# Side-chain swaps in an antibody Fv against a Clostridium DUF1659 protein

The target was a DUF1659 domain-containing protein from Clostridium.

Target sequence: MAANATKFQTTMQLVYTTGKGGNGKDISKTIKFSKVDLSASDDNIYVVGNALASLMSVTVTAIEKVDYSKVLNQ

Starting Fv, with VH and VL each numbered sequentially: VH: EVQLVESGGGLVQPGGSLRLSCAASGFTDDIDNIHWVRQAPGKGLEWVASILIDFGLTSYADSVKGRFTISADTSKNTAYLQMNSLRAEDTAVYYCARLTFYSDRDTGLSLVGFAYWGQGTLVTVSS VL: DIQMTQSPSSLSASVGDRVTITCRASQSIYSALAWYQQKPGKAPKLLIYSASTLQSGVPSRFSGSRSGTDFTLTISSLQPEDFATYYCQQLFFLPFTFGQGTKVEIK

Every structure and change in binding described here was a computed prediction, presumably a reasonable guess but never a measurement.

## Variant 1: VH R105E

Swapping VH R105 in CDR-H3 for glutamate left predicted binding about the same. The arginine had hydrogen-bonded to target S39 through its backbone, and the glutamate's backbone bonded to both target D37 and S39. Main-chain bonds need no particular side chain, which may explain why a charge reversal mattered so little. The starting design remained the template, the best design so far and the basis for the next variant.

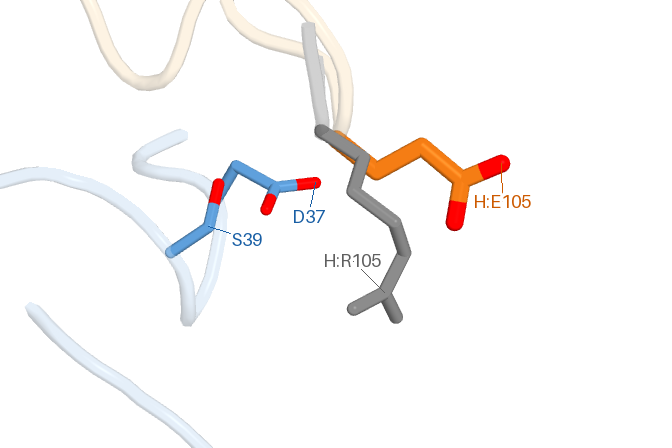
VH R105E beside target D37 and S39, with the old side chain in gray, the new one in orange and target residues in blue. Only one of the repeated predictions is pictured each time, with dashes for its possible hydrogen bonds; the description keeps to bonds found in a majority of the models.

## Variant 2: VH L52K

With VH L52K in CDR-H2, the Fv was predicted to bind more weakly. The leucine had rested against target L55, whereas the lysine could not be placed with confidence. A charged group is costly to bury beside a hydrophobic side chain, a plausible explanation that the uncertain pose left unconfirmed. The swap was dropped.

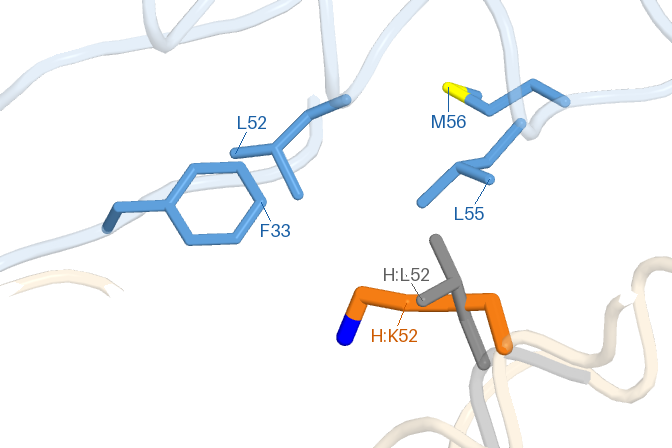
VH L52K near target F33, L52, L55 and M56.

## Variant 3: VH L57F

The CDR-H2 swap VH L57F gave a design predicted to bind far more tightly. Leucine had leaned on target M56 alone. Phenylalanine kept that contact and also reached target Y16, I31, S57 and V58. Its broad, flat ring apparently bridged a loop and the nearby strands, covering a largely hydrophobic patch that leucine was too small to span. This variant became the template.

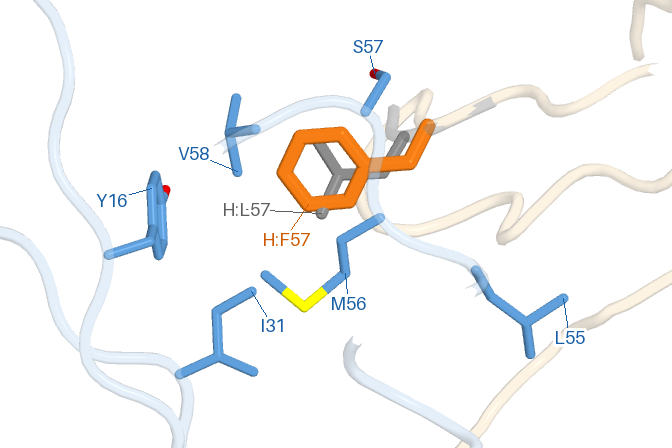
VH L57F among target Y16, I31, L55, M56, S57 and V58.

## Variant 4: VL L94A

Trimming VL L94 in CDR-L3 to alanine tightened predicted binding. Alanine retained the leucine's contact and backbone hydrogen bond with target S54, but gave up target L55. Meanwhile VH S59 traded its hydrogen bond to the backbone of target L55 for a packing contact with that residue. The smaller side chain may have relieved crowding, though the contacts alone did not explain the gain. The swap joined the template.

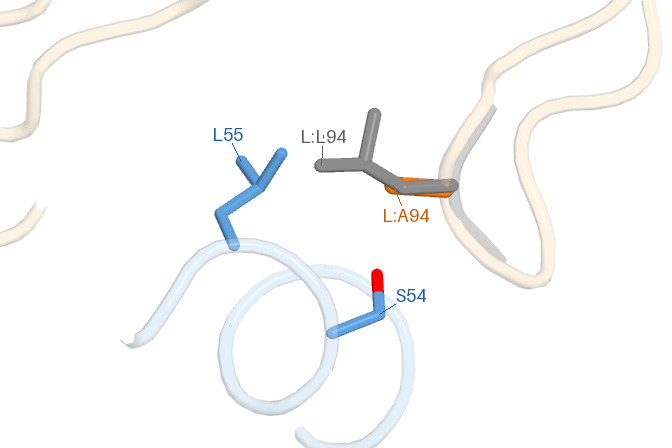
VL L94A next to target S54 and L55.

## Variant 5: VH T28V, VH D104E and VH L109S

A variant combining VH T28V in CDR-H1 with VH D104E and L109S in CDR-H3 was predicted to bind about as tightly as the template. VH T28 had only grazed target K35, and VH D104 target D37 and S39; neither replacement held a steady contact. Serine at VH 109 lost the leucine's contacts with target I45 and V48, kept target V36 and the backbone bond to target N44, and added a hydrogen bond to the backbone of target D37.

Elsewhere, VH D29 gained a salt bridge to target K35 and VH L111 met target V47. VH D30 stopped pressing against target K35, and VH S103 lost its bonds to the backbone of target K35 and D37. Gains and losses may have cancelled, and none of the swaps was kept.

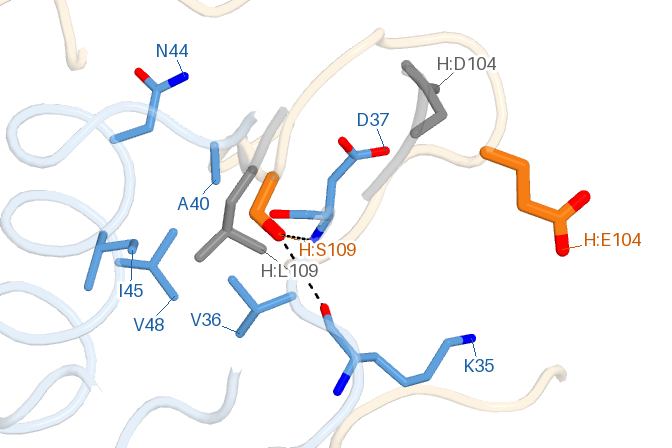
VH L109S and D104E with target K35, V36, D37, A40, N44, I45 and V48.

## Variant 6: VH L52M

VH L52M made no appreciable difference to predicted binding. Methionine lay against target L52 and M56, where leucine had met target L55. Set beside the lysine result, this suggested that the position needed hydrophobic character more than an exact shape. The template kept its leucine.

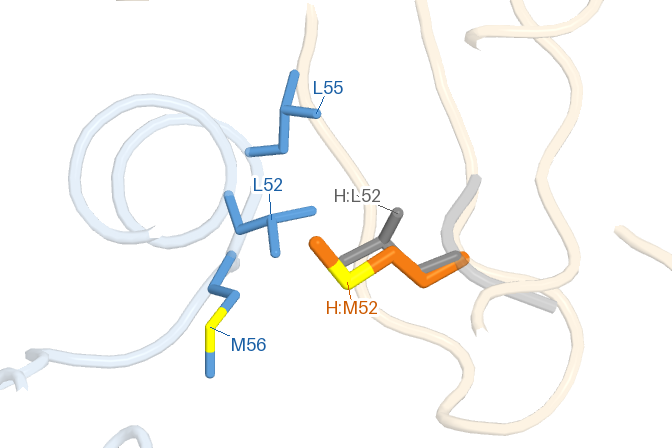
VH L52M beside target L52, L55 and M56.

## Variant 7: VH F55D, VH D104N and VL Y30S

Together, VH F55D in CDR-H2, VH D104N in CDR-H3 and VL Y30S in CDR-L1 left modelled affinity essentially unchanged. Aspartate at VH 55 still touched target I31, and asparagine at VH 104 skimmed target D37 and S39 as before. At VL 30, the tyrosine had covered target Y46 and V47, while serine only brushed V47. Losing both aromatic rings without a net cost hinted that neither was central to the interface. The template stayed as it was.

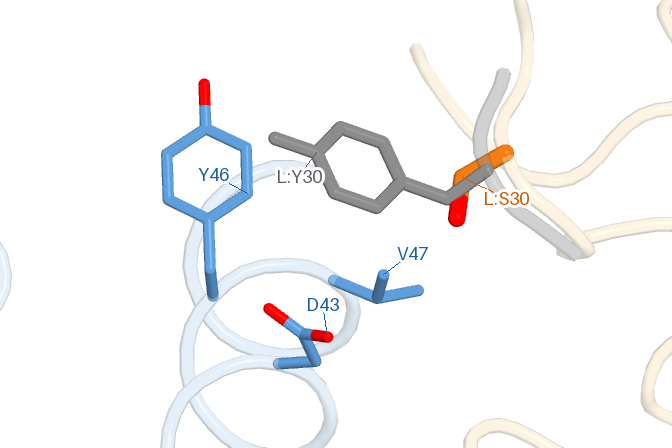
VL Y30S near target D43, Y46 and V47.

## Variant 8: VH G108E

Predicted binding held level when VH G108 in CDR-H3 became glutamate. The glycine had made only glancing contact with target D37, S39, A40 and N44, and the glutamate formed a hydrogen bond to N44. New contacts also joined VH L52 to target L52, VH Y102 to target K35, and VH L111 to target V47. However, VH S103 lost its bonds to the target backbone, and VH R105 its bond to target D37. The loop seemed to have exchanged one set of interactions for an equivalent one, and the swap was not retained.

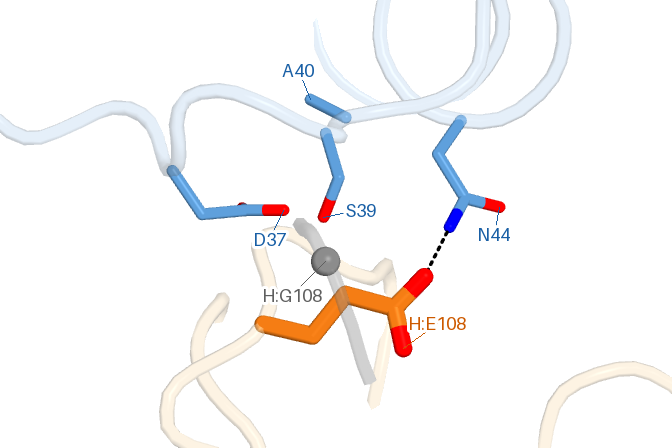
VH G108E with target D37, S39, A40 and N44.

## Variant 9: VH D30Y, VH D104N and VL F93E

The variant carrying VH D30Y in CDR-H1, VH D104N in CDR-H3 and VL F93E in CDR-L3 was predicted to bind more tightly. Tyrosine at VH 30 gave up the aspartate's salt bridge with target K35, but still lay against that residue and hydrogen-bonded to its backbone. It also reached target F33. VH 104 stayed at the fringe of target D37 and S39.

At VL 93, phenylalanine had rested on target S54, whereas glutamate only grazed target N50 and S54. Its neighbour VL F92 gained contact with target V47 and a main-chain hydrogen bond to the backbone of target A51. Either the new aromatic contact or a better-seated CDR-L3 could have helped, so no single swap could be credited. All three entered the template.

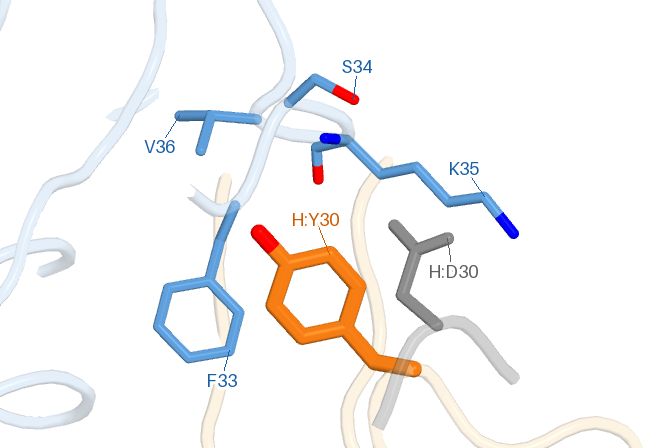
VH D30Y alongside target F33, S34, K35 and V36.

## Variant 10: VH F55L

After VH F55L, the Fv was expected to bind much as before. The phenylalanine had by then been touching target I31 and F33, and leucine reached only I31. As with the earlier aspartate, the ring appeared dispensable, although it remained in the template.

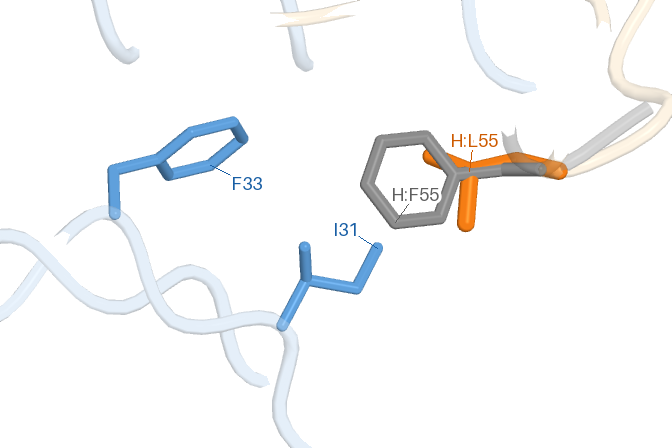
VH F55L next to target I31 and F33.

## Variant 11: VH L52M

Tried on the updated template, VH L52M neither tightened nor weakened predicted binding. Methionine preserved the leucine's contact with target L55 and added target M56, while VH F55 lost touch with target F33. One hydrophobic side chain again seemed as suitable as the other, and the template was unchanged.

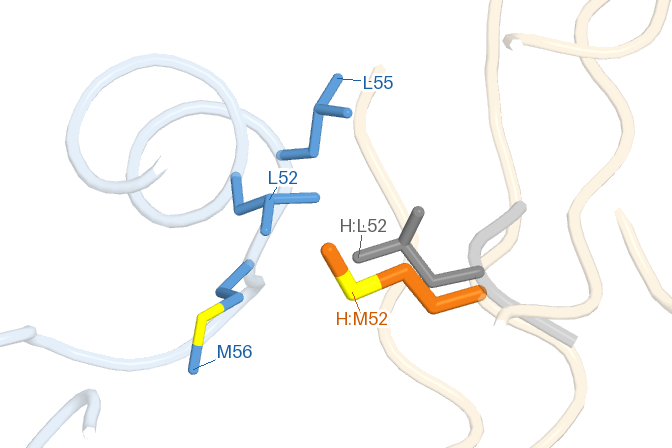
VH L52M on the updated template, with target L52, L55 and M56.

## Variant 12: VH S59R, VH G108V and VL F92E

Combining VH S59R in CDR-H2, VH G108V in CDR-H3 and VL F92E in CDR-L3 weakened predicted binding. Arginine at VH 59 kept the contact with target L55 and added a hydrogen bond to the backbone of target S54. VH 108 remained marginal, with valine just brushing target D37. VL F92 had spread across target Y46, V47 and N50 on the helix. Glutamate hydrogen-bonded to N50 but lost that packing and the main-chain bond to target A51.

VH F57 also slipped from target S57 and VH S103 lost its bonds to the target backbone, while VH L111 gained target V47. Uncovering the helix was a likely cost, though it was not tested alone. The swaps were discarded.

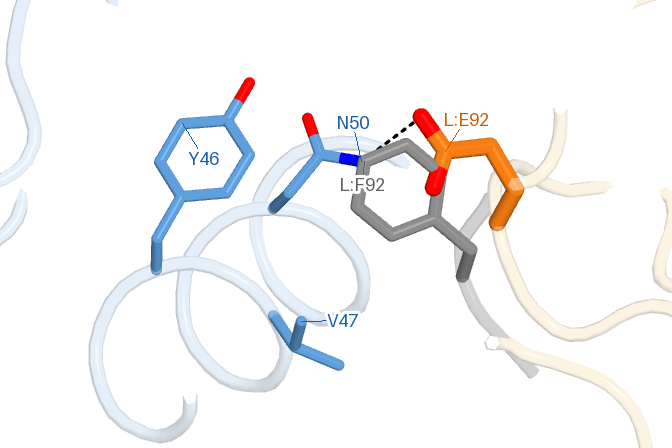
VL F92E facing target Y46, V47 and N50.

## Variant 13: VH L99Q

With glutamine in place of VH L99 in CDR-H3, the design was predicted to bind more weakly. The leucine had scarcely reached target L55, and glutamine made no stable target contact. Other positions shifted as well: VH H35 lost target L55 and VH F57 lost target S57, although VH L109 gained target M12 and VL E93 hydrogen-bonded to target N50. The leucine may have supported the hydrophobic surroundings of target L55, a role that a polar amide would fill poorly. It stayed in the template.

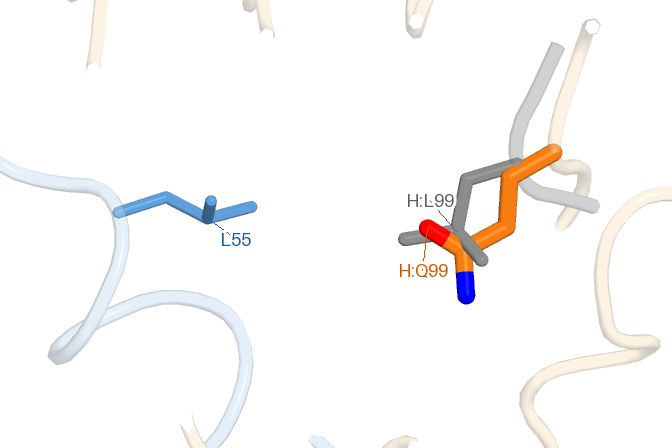
VH L99Q near target L55.

## Variant 14: VH Y30D, VL F92A and VL F96H

The reversal VH Y30D, made together with the CDR-L3 swaps VL F92A and F96H, lowered predicted affinity. The restored aspartate lost the tyrosine's hold on target F33 and K35 without recovering its former salt bridge. Alanine at VL 92 only skimmed target N50, A51 and S54, losing the phenylalanine's packing and main-chain bonds along the helix. Histidine at VL 96 kept target L55 but lost target A51, and VL Y30 parted from target D43. Less nonpolar surface was probably buried, but the cost could not be divided among the swaps. None was carried forward.

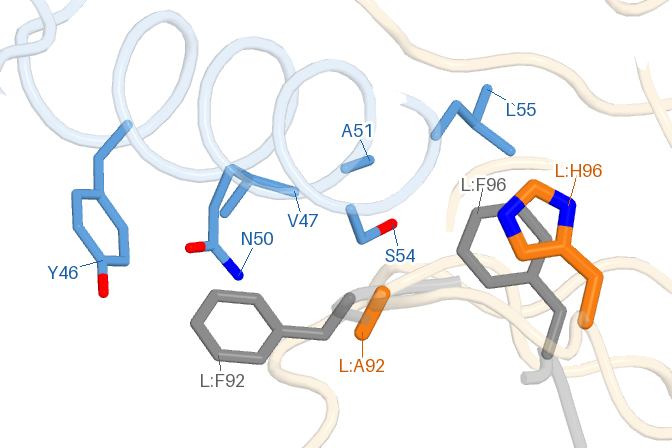
VL F92A and F96H with target Y46, V47, N50, A51, S54 and L55.

## Variant 15: VH R105N, VH L109N and VL F92T

VH R105N and L109N in CDR-H3, with VL F92T in CDR-L3, produced an Fv predicted to bind more weakly. VH 105 lost its backbone bonds to target D37 and S39. Asparagine at VH 109 sat against target V36 and D37, giving up the leucine's contacts with target I45 and V48 and its bond to target N44. Threonine at VL 92 kept the main-chain bonds but not the ring's packing against target Y46, V47 and N50. VH S103 again lost its bonds to the target backbone, and VH L111 gained target V47.

Other swaps at VH 105 and 109 had been tolerated, which cast suspicion on VL F92T without clearing the asparagines. The template was left unchanged.

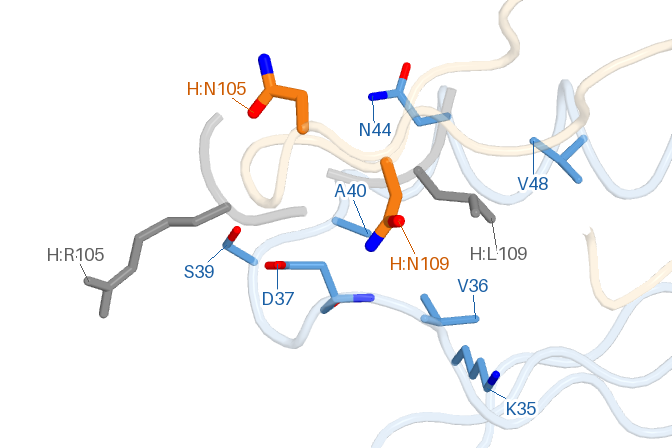
VH L109N and R105N among target K35, V36, D37, S39, A40, N44 and V48.

## The design with VH D30Y, L57F and D104N and VL F93E and L94A

The best design overall was variant 9, which also carried the swaps from variants 3 and 4. It was predicted to bind far more tightly than the starting Fv, and its interface was modelled with confidence.

Final sequence: VH: EVQLVESGGGLVQPGGSLRLSCAASGFTDYIDNIHWVRQAPGKGLEWVASILIDFGFTSYADSVKGRFTISADTSKNTAYLQMNSLRAEDTAVYYCARLTFYSNRDTGLSLVGFAYWGQGTLVTVSS VL: DIQMTQSPSSLSASVGDRVTITCRASQSIYSALAWYQQKPGKAPKLLIYSASTLQSGVPSRFSGSRSGTDFTLTISSLQPEDFATYYCQQLFEAPFTFGQGTKVEIK

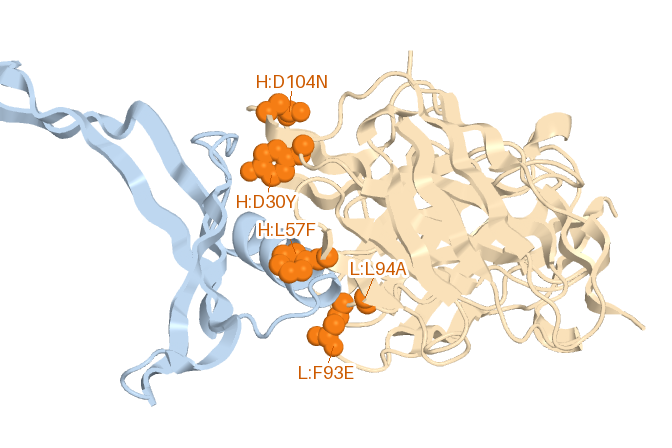
The whole final complex, with the target in pale blue, the Fv in pale orange and the side chains that differ from the start as orange spheres.

## What this target wanted from a binder

The predictions favored hydrophobic and aromatic cover of the target's helix and the adjoining strands and loop. The clearest preference was for phenylalanine at VH 57, spanning target Y16 and M56 to V58. Around target L55, they favored leucine or methionine at VH 52, leucine at VH 99 and a small alanine at VL 94, with VH H35, VH S59 and VL F96 completing the contact.

Phenylalanine at VL 92, against target Y46, V47 and N50, and tyrosine at VH 30, against target F33 and K35, also appeared favored, although both were changed only alongside other swaps. VH I31 and F101 supplied further hydrophobic contacts but were never varied. CDR-H3 met target K35 to N44 largely through hydrogen bonds involving backbone atoms, and VH 104, 105, 108 and 109 each tolerated at least one swap, as did VH 55 and VL 30.

The predictions argued against lysine at VH 52, glutamine at VH 99 and, less certainly, removing the ring at VL 92. New hydrogen bonds did not reliably tighten modelled binding, and the largest predicted gain came from extending a nonpolar side chain across a hydrophobic patch.